# Fitting a Minibinder to the Flagellar Protein FlgN

The target is FlgN from Leptospira, a flagellar protein; the chain used here may be one domain of it. FlgN proteins are known as chaperones that help export parts of the flagellum.

Target sequence: MKQISYKHLLQKKIQLLNSLITNLKREEELLSYRDADTAVKIEFKNETLVRKLEELDAEISEHQELDVHTEEEIALSETVFSKLDEARSLQQKVQELLVFEMNESKKEYWEFSIKRRLKSHLVFSSGLSWTKNYC

The binder is a minibinder of 71 residues.

Starting parent sequence: QSRVRRVDLEEFVERYLGGNSPAFEKLLKELEDMGPEDIVEIVYSDGRTQFLPGHDAVIIIRSASMLRRLQ

The two are predicted to dock like this:
Amino acid sequence: MKQISYKHLLQKKIQLLNSLITNLKREEELLSYRDADTAVKIEFKNETLVRKLEELDAEISEHQELDVHTEEEIALSETVFSKLDEARSLQQKVQELLVFEMNESKKEYWEFSIKRRLKSHLVFSSGLSWTKNYC
Amino acid sequence: QSRVRRVDLEEFVERYLGGNSPAFEKLLKELEDMGPEDIVEIVYSDGRTQFLPGHDAVIIIRSASMLRRLQ
Repeated sequence: MKQISYKHLLQKKIQLLNSLITNLKREEELLSYRDADTAVKIEFKNETLVRKLEELDAEISEHQELDVHTEEEIALSETVFSKLDEARSLQQKVQELLVFEMNESKKEYWEFSIKRRLKSHLVFSSGLSWTKNYC
Repeated sequence: QSRVRRVDLEEFVERYLGGNSPAFEKLLKELEDMGPEDIVEIVYSDGRTQFLPGHDAVIIIRSASMLRRLQ
């Protein structure tokens, strides 16, 4: 039976993180010009990458005993941390942009509804019913 | 008549192991299938709230789940 080496597992994790980072950067770009629909489609694809990362982390955990690691494995581990930090930062930015996008859509509609109510209230409060006469 | 379902985002995501469980997927499907008059109140970790239709709430919840699962 062939067992995947710790080095190979780290390289695979870096590959998955790079793919995720690429997708998140594209989502950030798409959201900057209000293409939320396309950004959401990419976000759904990211779920597969995150599941693969979780499966990979289970395998990595099996190799993270008190073994001595080579200089190459240490460098790869440092790269993994750097890529993971970048991916988390980008995922946070994408979430903030999605929250903003959804809030902006509701704000515009909500302000329109409030303006209509206020306008109607002021007309009835004036007591002359001049809006009724002009309708 | 609007009916509001409240979701504390951080607690919801943590309870369902960052979104990997069948129960998590079932609850998200329930939100996705909510009627047009039903609203999800998302409560963020800083205390802010946002009212969303179910399909938009699912997007926000999945994004938060992925962030929590990146370790």

The site lies on the target's helices. The binder covers it mostly with its third helix, helped by its second and third strands. In the middle, the binder's Ile59 and Ile60 rest on the target's Leu98 and Met102. Toward one end, the binder's Arg69 pairs with the target's Glu47 and Glu54, while its Leu67 and Leu70 cover Arg88 and Gln91. All structures and all verdicts below are outputs of structure prediction; nothing has been measured.

Each mutant is compared with the parent sequence, meaning the best design so far. At each one, try to guess the outcome before reading on.

## Leu52→Phe / Asp56→Ser

Leu52 on strand 3 and Asp56 on helix 3 both sit against the target's Met102. One substitution enlarges a greasy side chain; the other removes a negative charge.

Predicted affinity is higher, and this mutant becomes the parent sequence. Phe52 now reaches the target's Asn103 as well as Met102, and Ser56 stays on Met102. The pose shifts: Arg62 gains a salt bridge with the target's Glu47, while Arg69 loses its own to that residue. A broader aromatic surface over Met102 probably helps, but the two substitutions are not separated.

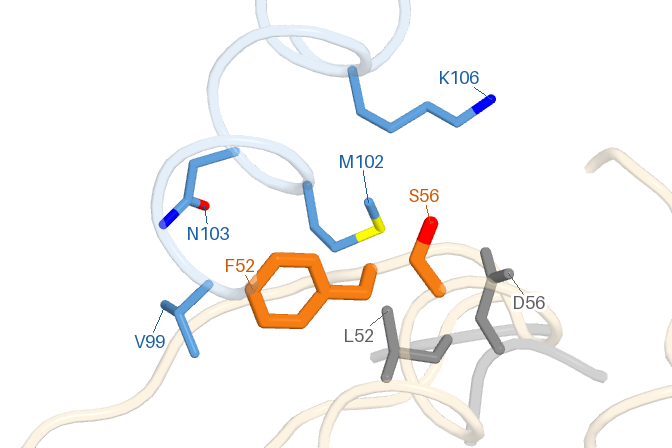
Leu52→Phe and Asp56→Ser near the target's Val99, Met102, Asn103 and Lys106, with the old side chains in gray, the new ones in orange and the target's residues in blue. Throughout, dashed lines are the polar contacts of just the one model drawn; the description keeps to bonds found in a majority of the models.

## Ile39→Arg / Ala64→Gly / Met66→Leu

Ile39 on strand 2 only grazes the target's Arg117, and Ala64 on helix 3 only grazes Gln95. Met66, also on helix 3, is well buried against the target's Asn46, Glu47, Val50 and Gln91.

The modelled interface improves, so all three substitutions are carried forward. Arg39 now lies on the target's Trp110, and Leu66 keeps its predecessor's contacts while adding Glu43. Nearby, Glu37 meets the target's Arg117, Pro53 meets Trp110 and His55 meets Tyr109. Arginine's longer side chain plausibly suits the aromatic Trp110, though the gain belongs to the trio.

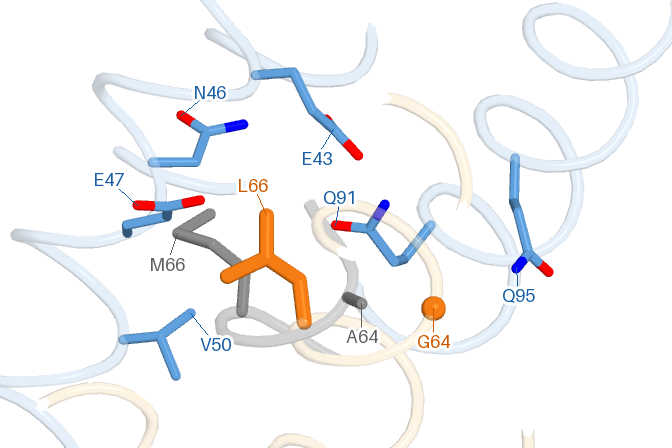
Met66→Leu and Ala64→Gly beside the target's Glu43, Asn46, Glu47, Val50, Gln91 and Gln95.

## Arg3→Trp / Leu9→His / Phe51→Tyr

Arg3 on strand 1 touches nothing on the target, and Leu9 on helix 1 only grazes Gln95. Phe51 on strand 3 contributes a hydrogen bond from its backbone to the target's Lys106.

Predicted affinity is much lower, and the parent sequence stands. Trp3 does find new partners, the target's Trp130, Thr131 and Lys132, and Tyr51 keeps the backbone bond. But the pose shifts, and Ser63 loses its hydrogen bond to the target's Gln91 and its contact with Gln95. Perhaps the bulky Trp3 draws the binder toward a less favorable placement; the mutant cannot show which substitution is responsible.

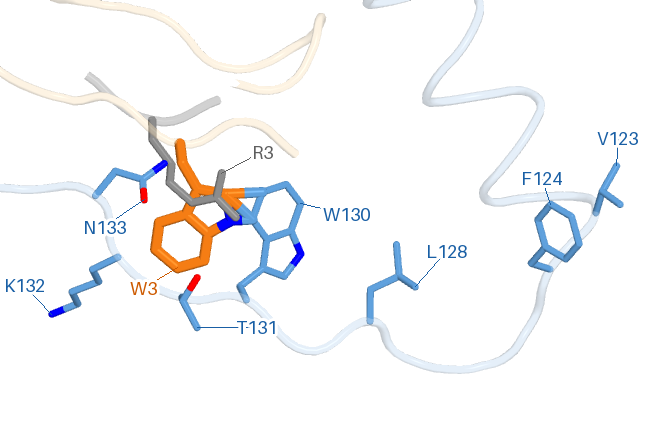
Arg3→Trp near the target's Val123, Phe124, Leu128, Trp130, Thr131, Lys132 and Asn133.

## Tyr44→Phe / Pro53→Leu

Tyr44 on strand 2 lightly touches the target's Val99. Pro53, in the loop before helix 3, rests on the target's Tyr109 and Trp110.

Predicted affinity is essentially unchanged, and the parent sequence is kept. Phe44 sits more firmly on Val99, whereas Leu53 touches nothing steadily. Gln50 and Ile60 pick up contacts, while Phe51 loses its backbone bond to the target's Lys106. Gains and losses may simply offset each other.

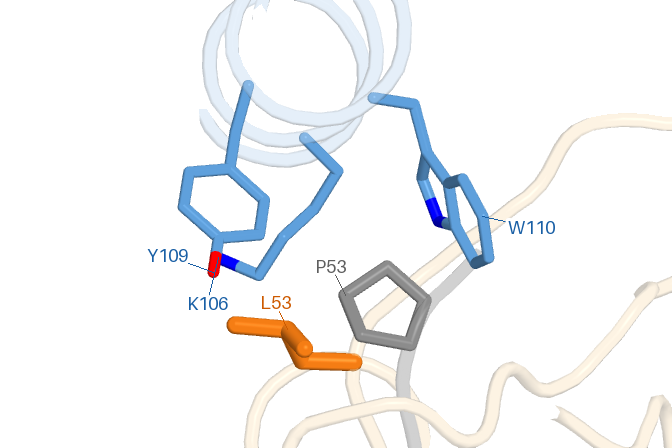
Pro53→Leu beside the target's Lys106, Tyr109 and Trp110.

## Ser63→Asp / Leu66→Thr / Leu67→Thr

These three neighbors lie on helix 3. Ser63 hydrogen-bonds to the target's Glu43 and Gln91, Leu66 covers Glu43, Asn46, Glu47, Val50 and Gln91, and Leu67 covers Gln91 and Gln92.

The modelled interface deteriorates severely; the parent sequence remains. The binder can no longer be placed with confidence, so there are no new contacts to interpret. A likely reason is that two greasy leucines give way to smaller, more polar threonines, although Asp63 also brings a negative charge close to Glu43.

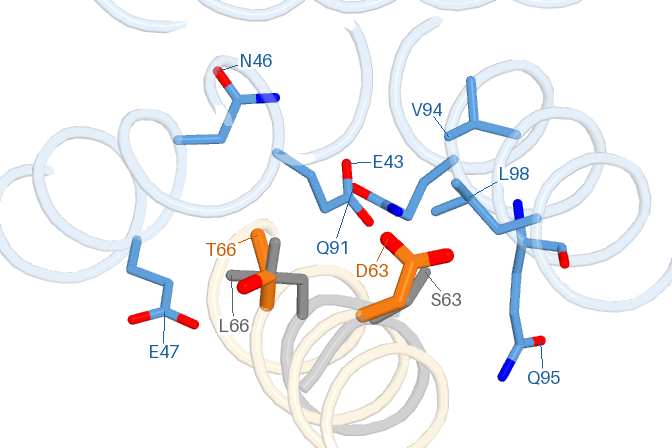
Ser63→Asp and Leu66→Thr, laid onto the earlier design's pose, near the target's Glu43, Asn46, Glu47, Gln91, Val94, Gln95 and Leu98.

## Gln1→Glu / Arg62→Tyr

Gln1 makes no steady contact. Arg62 on helix 3 lies against the target's Phe44 and forms a salt bridge with Glu47.

Predicted affinity decreases sharply, and the parent sequence holds. Tyr62 still covers Phe44 and Glu47, and even hydrogen-bonds to the target's His121. In the shifted pose, however, Glu37 loses its salt bridge with the target's Arg117 and Arg39 leaves Trp110. Tyrosine has no positive charge to offer Glu47, which probably matters, even though Arg69 now pairs with that residue.

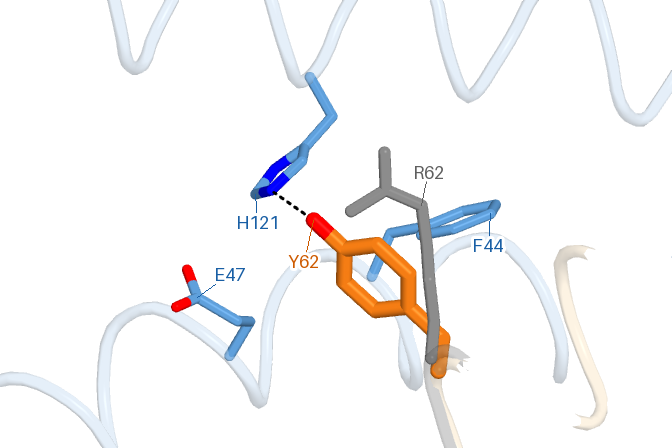
Arg62→Tyr near the target's Phe44, Glu47 and His121, with the old binder laid onto the new pose.

## Arg48→Thr / Phe51→Val / Ile59→Val

Arg48 on strand 3 is clear of the target. Phe51 supplies its backbone bond to the target's Lys106, and Ile59 on helix 3 sits on Val40, Leu98 and Met102.

Predicted affinity barely moves, and the parent sequence is retained. Val59 keeps all three of its predecessor's contacts, and Val51 keeps the backbone bond while also touching the target's Trp110. Valine is only slightly smaller than isoleucine and just as greasy, which likely explains why the swap at position 59 is tolerated.

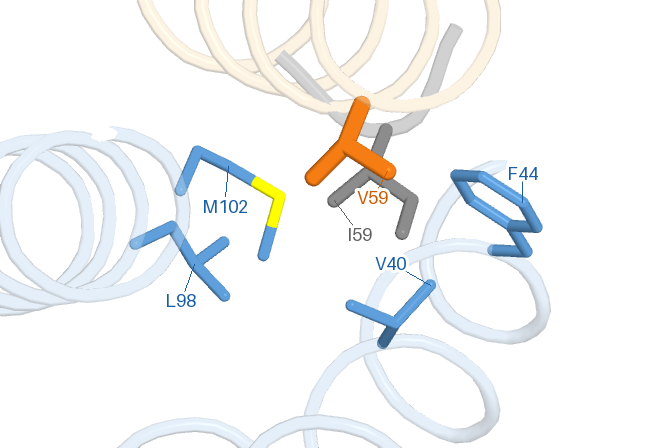
Ile59→Val against the target's Val40, Phe44, Leu98 and Met102.

## Asn20→Asp / His55→Pro

Asn20, in a loop, hydrogen-bonds to the target's Arg51 and lies against it. His55 at the start of helix 3 sits on the target's Tyr109.

Predicted affinity is lower, so the parent sequence stays. Asp20 gains a salt bridge with Arg51, as its charge would suggest, but Pro55 has no steady contact. Ser63 also leaves the target's Gln95. The lost aromatic contact at Tyr109 may outweigh the new ionic one, though the pair is never split.

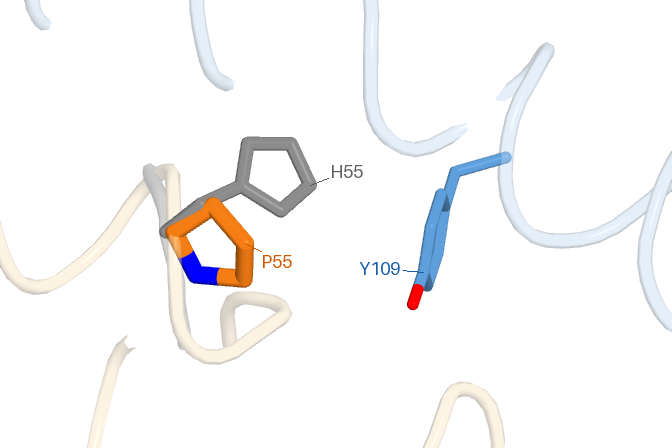
His55→Pro beside the target's Tyr109.

## Arg3→Val / Pro22→Glu / Phe51→Val

Neither Arg3 nor Pro22 on helix 2 touches the target. Phe51 again offers its backbone bond to the target's Lys106.

The modelled interface deteriorates, and nothing is carried forward. None of the three new residues has a steady contact. The pose moves, Arg39 leaves the target's Trp110 and Phe52 leaves Lys106. Phe51→Val kept its backbone bond in an earlier mutant that scarcely changed the prediction, so it is not clearly to blame; the contacts leave the cause open.

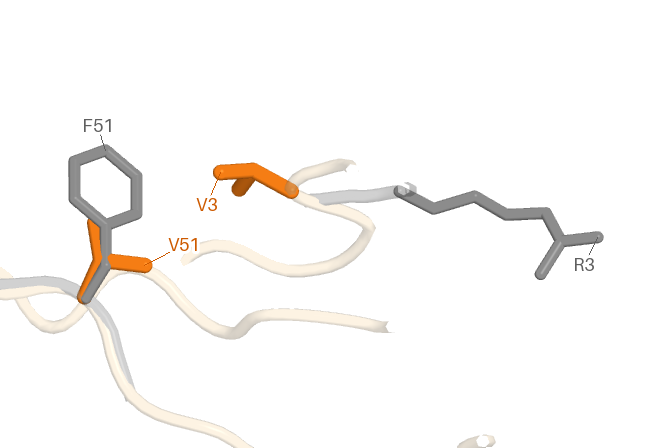
Phe51→Val and Arg3→Val, with the old binder laid onto the new pose and no target residue close enough to be drawn.

## Val4→Tyr / Phe51→Tyr

Val4 on strand 1 is away from the target. Phe51 holds the target's Lys106 through its backbone.

Predicted affinity decreases, leaving the parent sequence in place. Tyr4 just grazes the target's Ser129 and Trp130. Tyr51 retains the backbone bond and adds contact with Trp110. On paper nothing is lost, so the contacts do not explain this result.

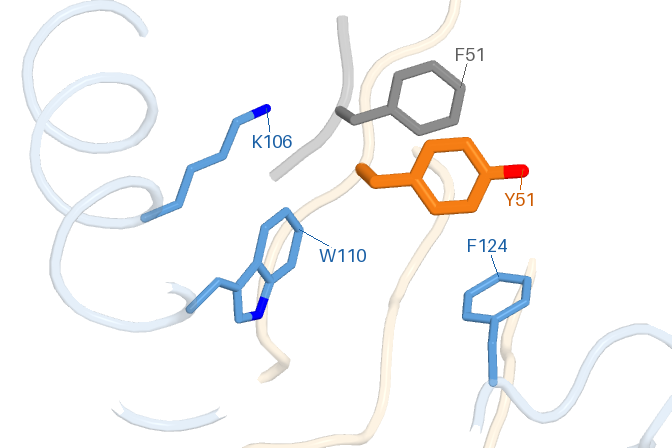
Phe51→Tyr near the target's Lys106, Trp110 and Phe124.

## Gln50→Thr / Arg69→Leu

Gln50 on strand 3 lightly touches the target's Val99 and Asn103. Arg69, near the end of helix 3, covers Val50 and forms a salt bridge with Glu54.

Predicted affinity is lower, and the parent sequence persists. Thr50 only grazes Asn103. Leu69 still lies on Val50 and Glu54, but the salt bridge is gone. An uncharged leucine cannot answer Glu54's negative charge, a probable part of the loss.

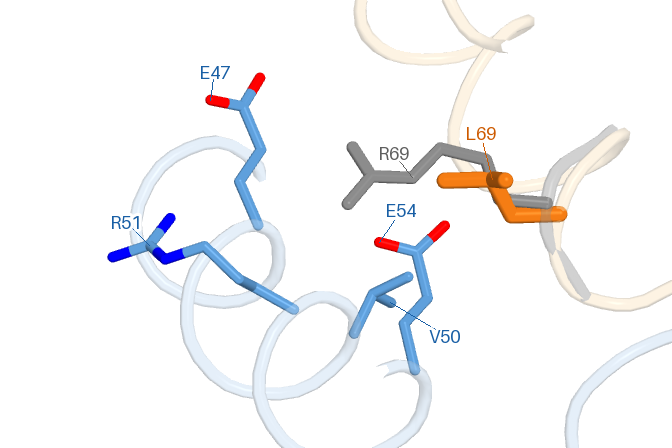
Arg69→Leu beside the target's Glu47, Val50, Arg51 and Glu54.

## Arg5→Tyr / Asn20→Phe / Arg39→Tyr

Arg5 on strand 1 has no target contact. Asn20 hydrogen-bonds to the target's Arg51, and Arg39 lies on Trp110.

The modelled interface deteriorates, and the parent sequence continues. Tyr5 remains idle, Phe20 covers Arg51 without a hydrogen bond, and Tyr39 touches nothing steadily. His55 also loses the target's Tyr109. Phenylalanine's side chain cannot form the hydrogen bond that asparagine's can, so that loss may contribute alongside the one at Trp110.

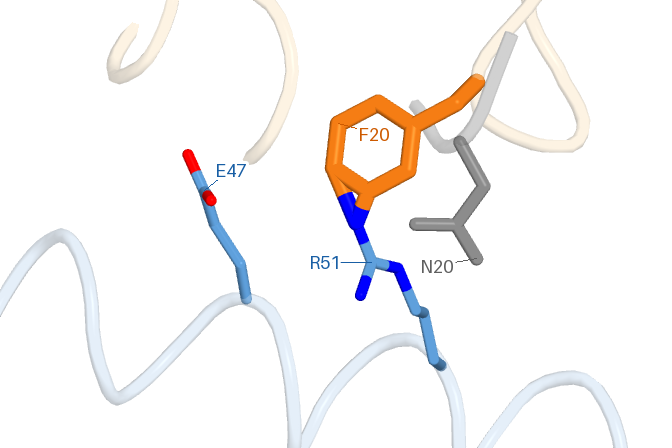
Asn20→Phe near the target's Glu47 and Arg51.

## Arg3→Glu / Leu66→Gln

Arg3 is idle at the interface. Leu66 is buried among the target's Glu43, Asn46, Glu47, Val50 and Gln91.

Predicted affinity is far lower, so the parent sequence stays. Gln66 forms hydrogen bonds to the backbone of Glu43 and to Glu47, but of its packing only Val50 remains. The pose shifts, and Glu37 loses the target's Arg117. Polar glutamine seems a poor substitute for greasy leucine here, despite the new hydrogen bonds; Arg3→Glu cannot be excluded as a contributor.

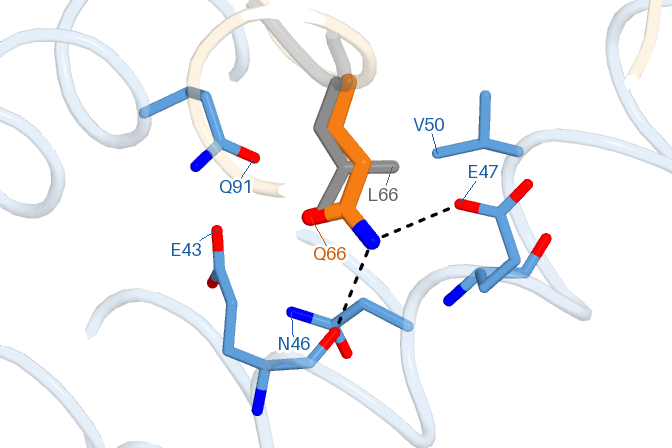
Leu66→Gln among the target's Glu43, Asn46, Glu47, Val50 and Gln91.

## Gln1→Met / Ile60→Met

Gln1 has no partner on the target. Ile60 on helix 3 sits on Val99 and Met102.

Predicted affinity drops by a large margin, and the parent sequence is unchanged. Met60 keeps both contacts and adds Leu98, while Met1 stays idle. Elsewhere, Arg39 leaves the target's Trp110, and Phe52 leaves Asn103 and Lys106. Those losses fit the direction of the result, but the contacts at position 60 do not explain it.

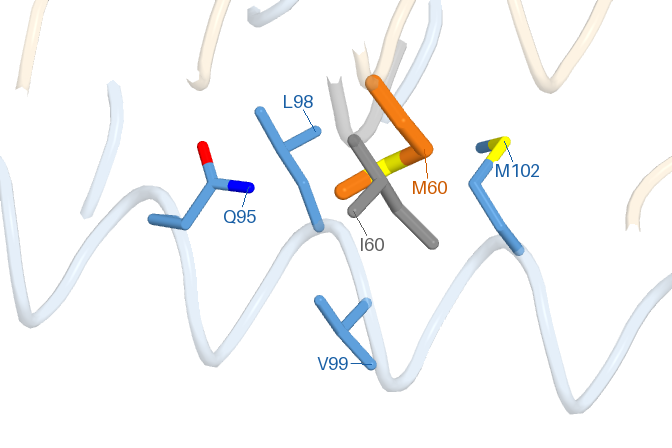
Ile60→Met against the target's Gln95, Leu98, Val99 and Met102.

## Glu37→Tyr / Arg69→Tyr

Glu37, in a loop, pairs with the target's Arg117. Arg69 pairs with the target's Glu54 and covers Val50.

The modelled interface is much worse, and neither substitution is kept. Tyr37 merely brushes Tyr109, Ser113 and Arg117. Tyr69 covers Val50, Leu53 and Glu54 and hydrogen-bonds to the target's Asp57. Two salt bridges vanish together, and this loss of paired charge is the likeliest reason.

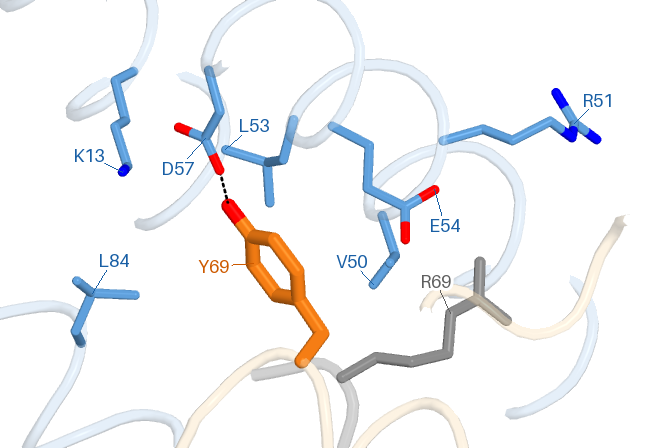
Arg69→Tyr near the target's Lys13, Val50, Arg51, Leu53, Glu54, Asp57 and Leu84.

## Val4→Leu / Asn20→Phe / Leu70→Pro

Val4 is idle, and Asn20 bonds to the target's Arg51. Leu70, at the end of helix 3, covers Leu20 and Gln91, and its backbone hydrogen-bonds to Arg88.

Predicted affinity falls steeply; the parent sequence survives. Phe20 spreads over Val50, Arg51 and Glu54, but Pro70 only grazes Arg88. In the shifted pose, Leu66 loses the target's Glu43 and Asn46. Proline offers less greasy surface than leucine, a plausible factor among three joint substitutions.

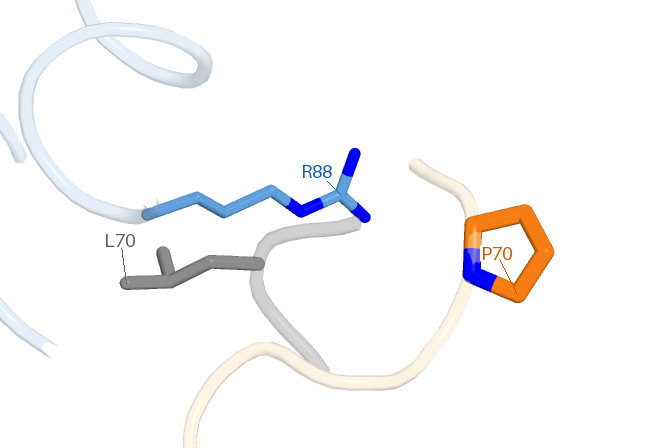
Leu70→Pro beside the target's Arg88, with the old binder laid onto the new pose.

## Ser2→Asp / Arg62→Leu

Ser2 on strand 1 does not meet the target. Arg62 covers Phe44 and pairs with the target's Glu47.

Predicted affinity is greatly reduced, and the parent sequence remains. Leu62 touches Glu43, Phe44 and Glu47, yet has no charge to set against the two acids, which probably costs it. Arg69 takes up a salt bridge with Glu47, but Arg39 and Pro53 both leave the target's Trp110.

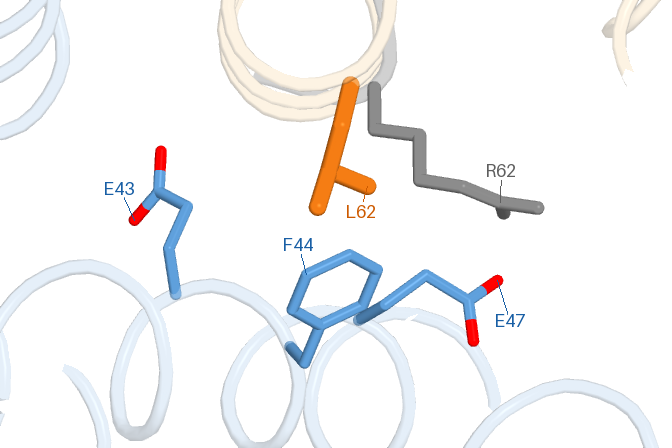
Arg62→Leu near the target's Glu43, Phe44 and Glu47, with the old binder laid onto the new pose.

## Glu37→Asp / Phe52→Ile / Arg62→Val

Glu37 pairs with the target's Arg117. Phe52 covers Met102, Asn103 and Lys106, and Arg62 joins Phe44 and Glu47.

The modelled interface deteriorates badly, and the parent sequence is kept. Asp37 has no steady contact, Ile52 barely meets Asn103, and Val62 retains only Phe44. Aspartate carries the same charge as glutamate on a shorter side chain, so reach may matter at position 37; the separate costs cannot be divided.

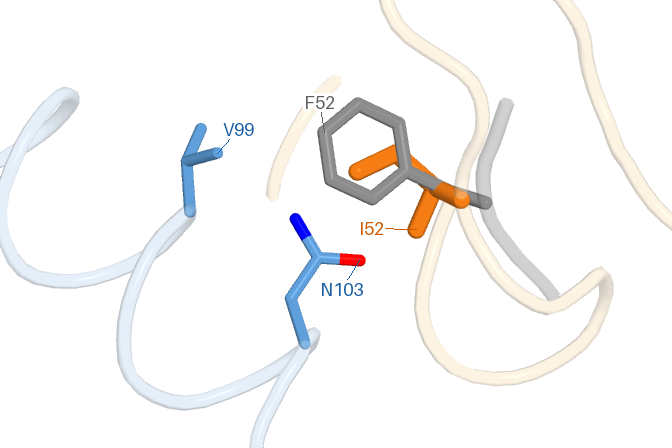
Phe52→Ile near the target's Val99 and Asn103, with the old binder laid onto the new pose.

## The best design

The best design is the Ile39→Arg / Ala64→Gly / Met66→Leu mutant, which also carries Leu52→Phe / Asp56→Ser. Its predicted affinity is higher than that of the starting design.

Final sequence: QSRVRRVDLEEFVERYLGGNSPAFEKLLKELEDMGPEDRVEIVYSDGRTQFFPGHSAVIIIRSGSLLRRLQ

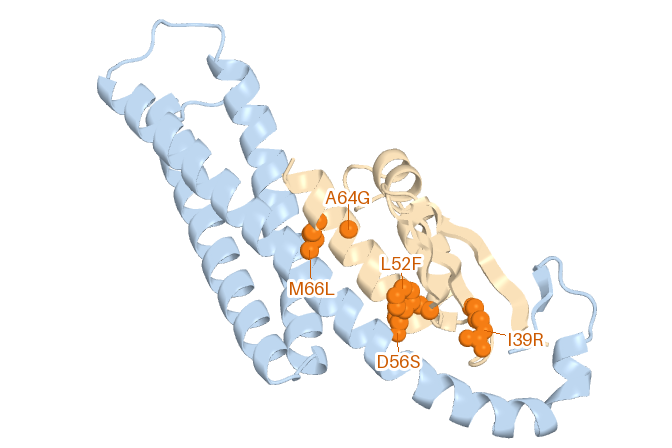
The whole final complex, with the target in pale blue, the binder in pale orange and the side chains that differ from the start as orange spheres.

## What this target wants from a binder

The predictions favor a greasy ridge along helix 3. Leucine suits position 66, where both polar replacements coincide with large losses, and leucines at 67 and 70 look worth keeping. Position 59 accepts isoleucine or valine; at 60, isoleucine is favored over methionine, for reasons the contacts leave unclear. On strand 3, phenylalanine at 52 covers the target's Met102 better than leucine or isoleucine.

Around that ridge, charge should match charge. Arginines at 62 and 69 face the target's Glu47 and Glu54, and every uncharged replacement tried there accompanies a lower prediction. Glutamate at 37 suits the target's Arg117, while arginine at 39 suits Trp110. Asparagine at 20 is the safest choice opposite Arg51.

What to avoid is polar side chains in the greasy ridge, the loss of paired charges, and faith in contact counts alone. Changes in strand 1 never bring a predicted gain, even when they create contacts. Most of these substitutions were tried in company, so each lesson is a lean, not a proof.